Engineer: The target is a YCII-related domain-containing protein from Actinomycetes.

Target sequence: MGNGPSTTEERPMKYVILIHSNPQPWGHPTGDYLPEFQALPAAERERITGDFERLLGEMQEKGELVTGEALGAPEAARLYRWESGRPVAADGPYSEAKEHLAGFFLIDVADRARAEEIAAVFAGPGETVELRPVMWPGGDDQ

Starting minibinder: SREREAMMAKLKEQIEEIEAELDELEEEIEENEDDEDRQKLKGVYRFLKLQLIILKNKYARLQ

Analyst: All structures and binding effects here are computed predictions, not laboratory measurements.

Engineer: What does I53V, in the binder's second helix, do?

Analyst: It is predicted to strengthen binding and is carried forward. Isoleucine rests against the target's L56, Q60 and L65, and valine keeps the latter two. Binder L50 gains target F122, while binder R61 loses its salt bridge to target D108. The smaller side chain may let the helix settle better.

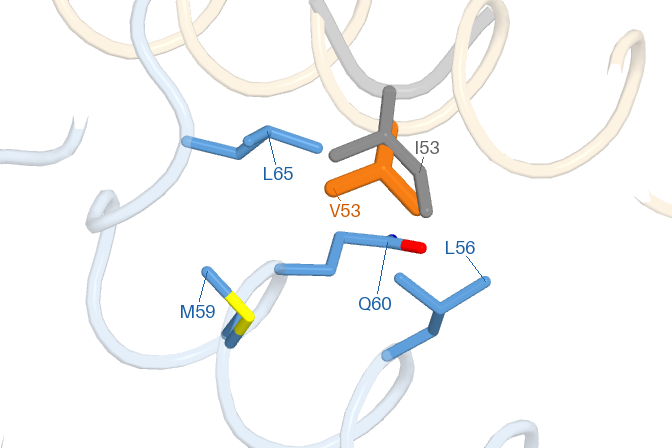
I53V near target L56, M59, Q60 and L65, with the old side chain gray, the new one orange and target residues blue. The close-ups each come from a single predicted structure, whose polar contacts are dashed; the description keeps to bonds found in a majority of the models.

Engineer: And E36D with N57D, on the same helix?

Analyst: Predicted affinity falls sharply. Position 36 has no lasting contact either way. Binder N57 hydrogen-bonds to the backbone of target Q60 and L65 and lies against G63, whereas aspartate only grazes G63 and L65. Aspartate lacks the amide's hydrogen-bond donor, a likely cause, though the edits are not separated.

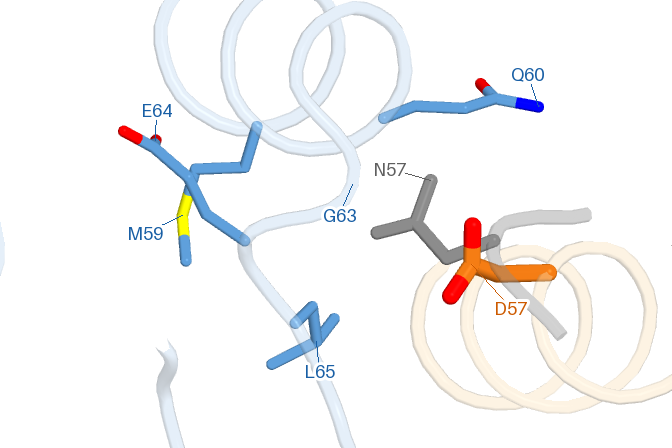
N57D beside target Q60, G63 and L65.

Engineer: How does the mutant with R46Y and I54S fare?

Analyst: It underperforms in silico. Tyrosine hydrogen-bonds to target E53 but gives up arginine's salt bridge to D32 and hydrogen bond to T49. Serine bonds to the backbone of target V66 but loses isoleucine's contact with T67. Either the missing charge or the reduced nonpolar surface could be responsible.

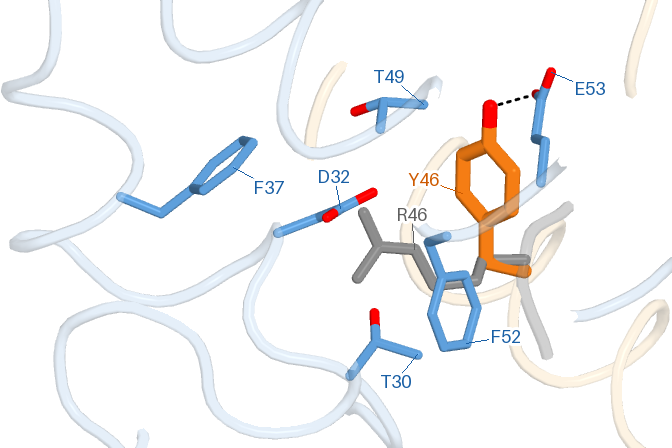
R46Y among target D32, T49, F52 and E53.

Engineer: What about V53M with K56Y?

Analyst: This pair is expected to hurt badly. Methionine adds target L56 and M59 to valine's Q60 and L65, and binder residue 56 only brushes Q60 either way. Binder R46 loses its bond to target T49, and binder L50 loses target F122. The added bulk may displace the helix.

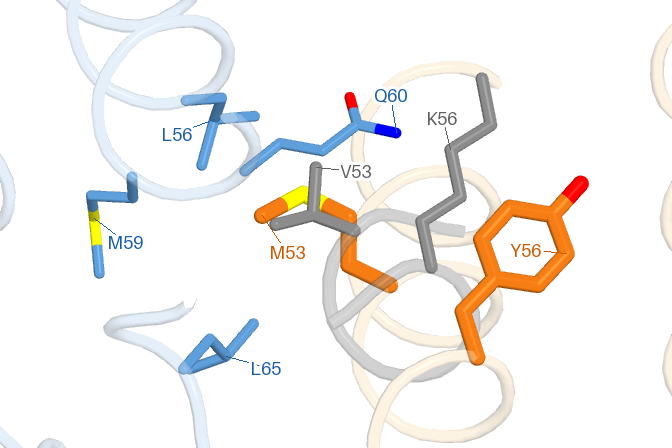
V53M and K56Y near target L56, M59, Q60 and L65.

Engineer: Suppose the edits are K49N and L50M.

Analyst: Predicted affinity hardly moves, so neither is kept. Asparagine sits closer to target L56, while methionine retains target F52, L56 and F105 but loses F122. Binder R61 regains its bridge to target D108, and binder R46 loses its bond to target T49. These changes may offset each other.

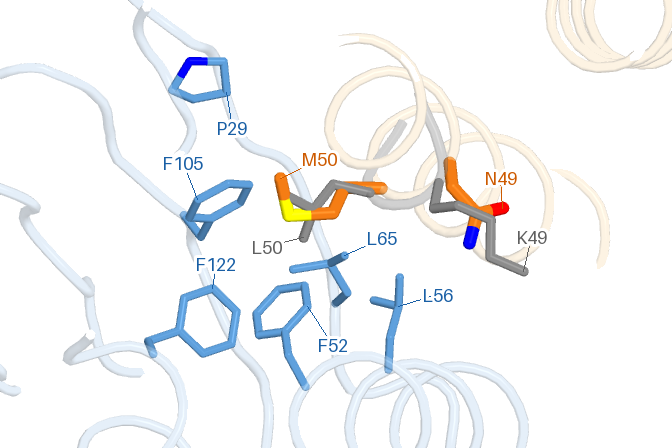
L50M and K49N with target F52, L56, F105 and F122.

Engineer: What comes of Q39G, K40Q and G43S, earlier in the second helix?

Analyst: Predicted affinity rises, making this the best design so far. Glycine 43 scarcely reaches the target, but serine meets H28 and hydrogen-bonds with T30 in a target loop, using both backbone and side chain. Position 39 stays marginal and 40 stays on target Y33. Binder K42 and F47 gain target D32 and E69, respectively. Serine's bonds plausibly contribute, though this mutant cannot apportion credit.

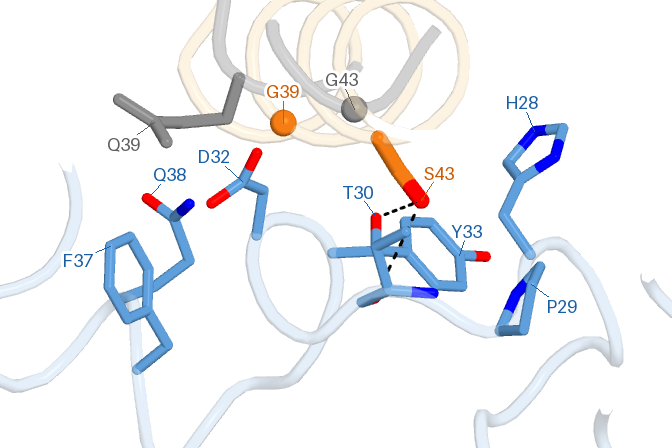
G43S and Q39G beside target H28, T30, D32, Y33 and Q38.

Engineer: On that design, what does K49M do?

Analyst: It leaves predicted binding about level and is dropped. Lysine and methionine both merely skim target L56, so the greasier side chain apparently finds little to bury against. Binder Q40 shifts from target Y33 to H28.

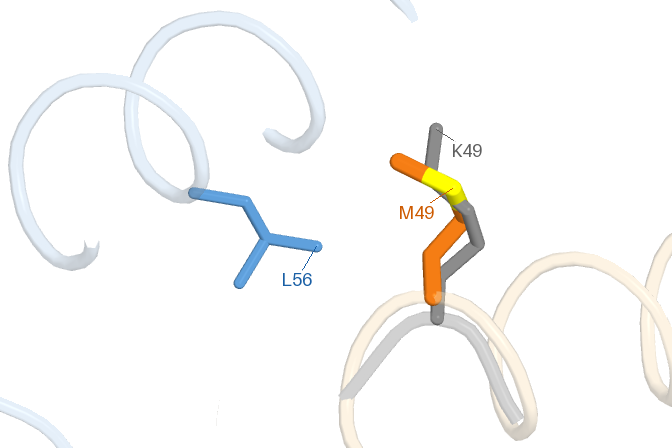
K49M near target L56.

Engineer: How about Q40N with L50I?

Analyst: The pair is expected to help, and both edits stay. Glutamine leans on target Y33, whereas the shorter asparagine lies against H28 and hydrogen-bonds to it. Isoleucine keeps the target's hydrophobic F52, L56 and F105 while losing F122. The gain could come from the new bond, isoleucine's different branching, or both.

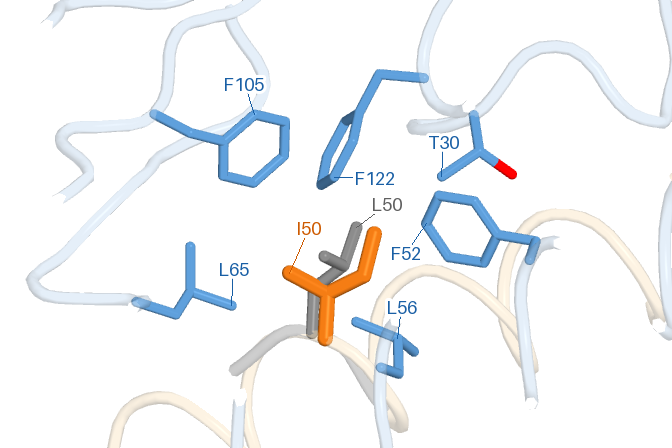
L50I among target F52, L56, F105 and F122.

Engineer: What does K42R change?

Analyst: Predicted affinity is essentially unchanged, and lysine stays. Both long, positive side chains rest against target D32, and arginine adds no new interaction.

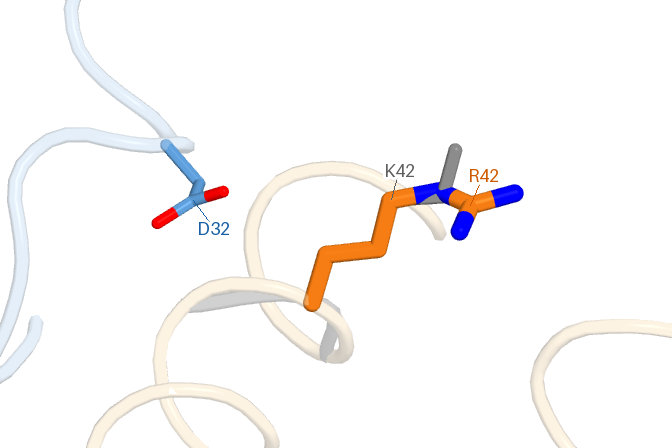
K42R beside target D32.

Engineer: And N40Y together with K42Q?

Analyst: They are predicted to weaken binding. Tyrosine lies on target Y33, abandoning asparagine's bond to H28, and glutamine has only glancing contact with target D32 and Q38. Losing that bond or the positive charge near D32 could explain it.

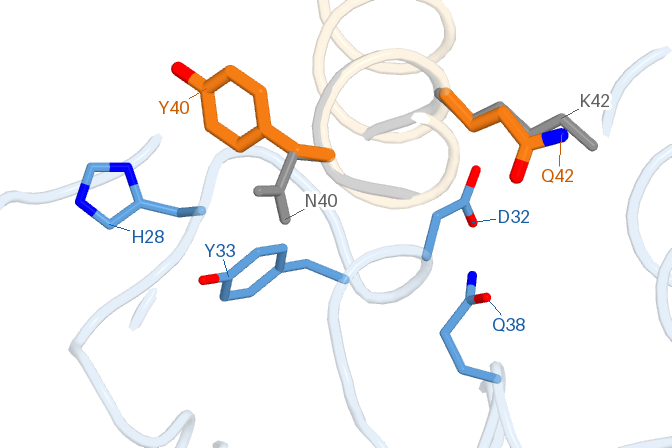
N40Y and K42Q near target H28, D32, Y33 and Q38.

Engineer: What happens with N40F and V44D?

Analyst: This mutant outperforms in silico and becomes the best design so far. Phenylalanine spreads across target P25, H28 and Y33, whose rings suit an aromatic partner. Aspartate hydrogen-bonds to H28, which valine hardly reached, perhaps taking over asparagine's role. Binder R46 also bonds to target T49, and binder F47 gains target F105. Neither edit can be credited alone.

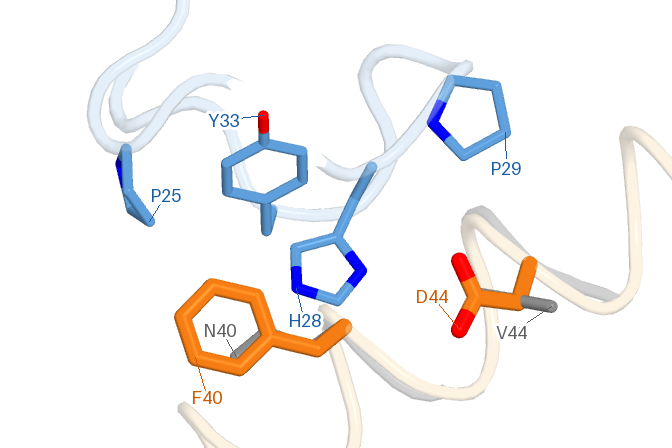
N40F and V44D with target P25, H28, P29 and Y33.

Engineer: What about L22I in the first helix and E36P in the second?

Analyst: They make no appreciable difference in silico and are left behind. Neither position holds a stable contact with the target before or after.

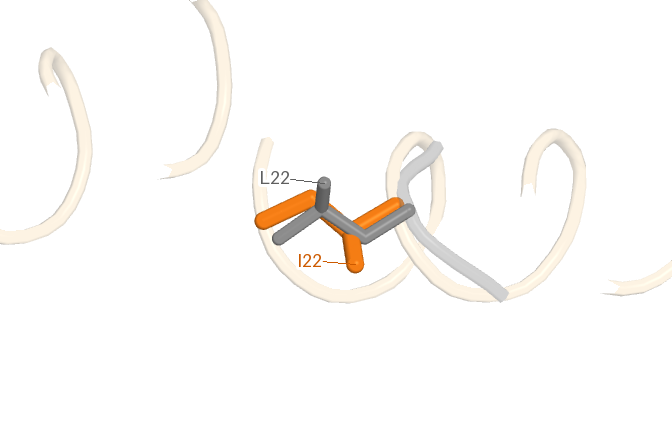
L22I, with no target residue close enough to draw.

Engineer: How do G39F and D44N fare?

Analyst: Predicted affinity falls steeply. The new phenylalanine reaches target D32 and Y33, but asparagine loses aspartate's bond to H28. Binder F40 also leaves target P25 and H28, and binder K42 leaves target D32. A ring in place of glycine may crowd this loop, the lost bond may loosen it, or both.

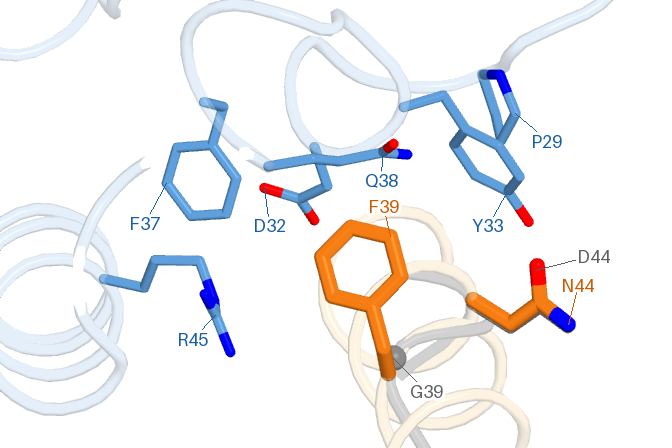
G39F and D44N near target P29, D32 and Y33, with the old binder laid onto the new pose.

Engineer: Consider E27A in the first helix, with K42R and F47G.

Analyst: Predicted binding is about the same, so none is kept. Position 27 makes no steady contact, and arginine stays on target D32. Binder F47 covers target P29, T30, E69, A70 and F105, while glycine only grazes P29 and T30. Binder I54 gains target G68, and binder R46 loses its bond to target T49. The contacts do not explain why removing the ring costs so little.

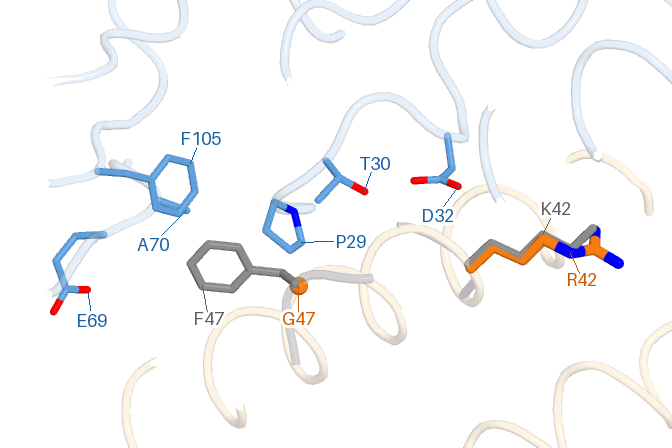
F47G and K42R with target P29, T30, D32, E69, A70 and F105.

Engineer: And K42R with F47G, leaving binder E27 alone?

Analyst: Again predicted affinity holds level, and the design stays as it is. The same contacts come and go, which suggests E27A is not masking a penalty.

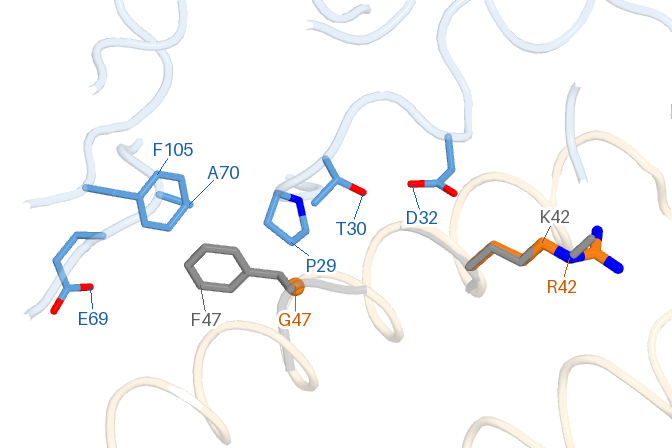
F47G and K42R near target P29, D32, A70 and F105.

Engineer: What does S43A do by itself?

Analyst: It is predicted to weaken binding greatly. Alanine touches target D32 but loses serine's hydrogen bonds to T30 and its contact with Y33. Binder F40 also loses target P25, and binder F47 loses target E69 and A70. Only a hydroxyl is removed, so that group probably anchors the helix against the loop.

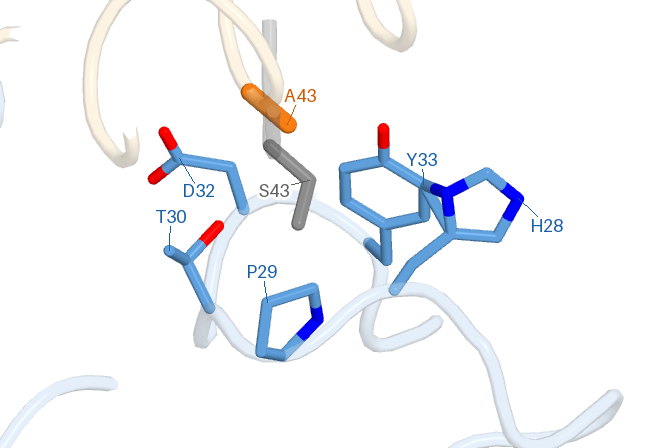
S43A beside target T30, D32 and Y33.

Engineer: How does K42R alone behave, now that the binder has F40 and D44?

Analyst: It is expected to be neutral and is not adopted. Either side chain contacts target D32, with no change elsewhere.

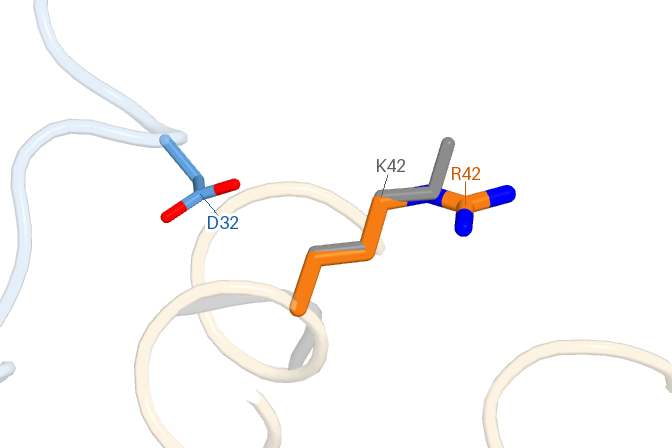
K42R next to target D32.

Engineer: What about K42S, R46H and K58V?

Analyst: That mutant underperforms by a wide margin in silico. Serine hydrogen-bonds to target D32, and histidine to D32 and E53, but arginine's salt bridge to D32 and bond to T49 disappear. Valine loses lysine's faint contact with target V66 and T67, and binder V53 loses target L56. The new hydrogen bonds may be poor substitutes for positive charge near D32.

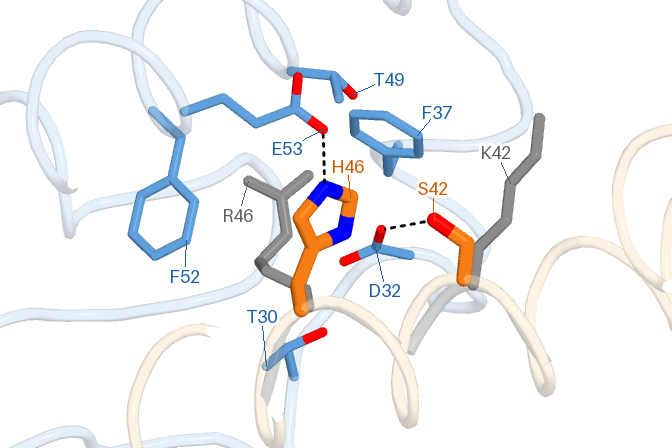
R46H and K42S among target D32, T49, F52 and E53.

Engineer: And Q14E and L22I in the first helix, with K42R?

Analyst: Predicted affinity is much the same, so these are not kept. Positions 14 and 22 form no lasting target contacts, and arginine remains on target D32. Binder R46 loses its bond to target T49 at no evident cost.

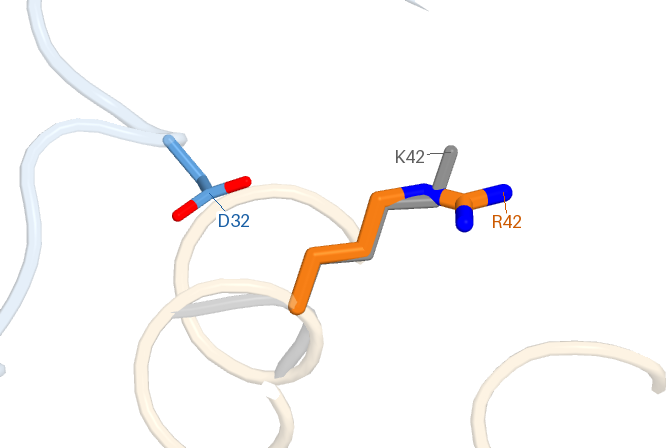
K42R alongside target D32.

Engineer: Which design comes out best overall?

Analyst: The one carrying Q39G, K40F, G43S, V44D, L50I and I53V relative to the start. It is predicted to bind far better than the starting design, with a confidently modelled interface.

Final sequence: SREREAMMAKLKEQIEEIEAELDELEEEIEENEDDEDRGFLKSDYRFLKIQLVILKNKYARLQ

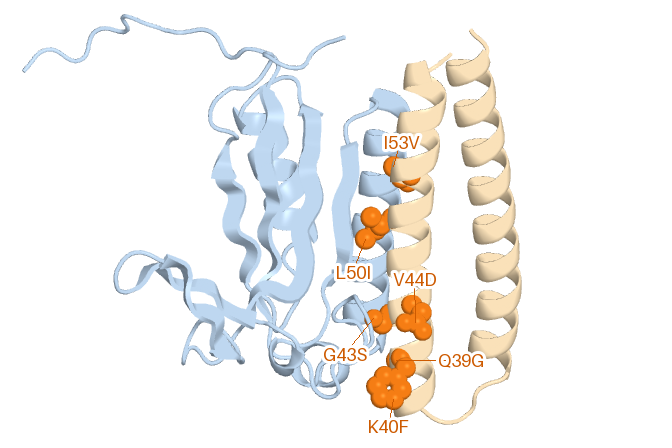
The final complex, with the target pale blue, the binder pale orange and side chains that differ from the start as orange spheres.

Engineer: What does this target want from a binder?

Analyst: The predictions favor a helix that pairs polar anchors with compact hydrophobic packing. Serine at 43, bonded to target T30, has the clearest support. Around it they favor phenylalanine at 40 together with aspartate at 44, both meeting target H28, and arginine at 46 bridging to target D32. Lysine or arginine serves at 42.

Further along, they favor isoleucine at 50 on target F52, L56 and F105, valine at 53, isoleucine at 54 on target L65 and T67, and asparagine at 57 bonding to the target's backbone. Binder F47 makes broad contact yet appears dispensable.

They argue against removing the hydroxyl at 43. Less certainly, since those edits come in combinations, they also disfavor bulk at 39, methionine at 53, aspartate at 57, and losing the charge at 44 or 46.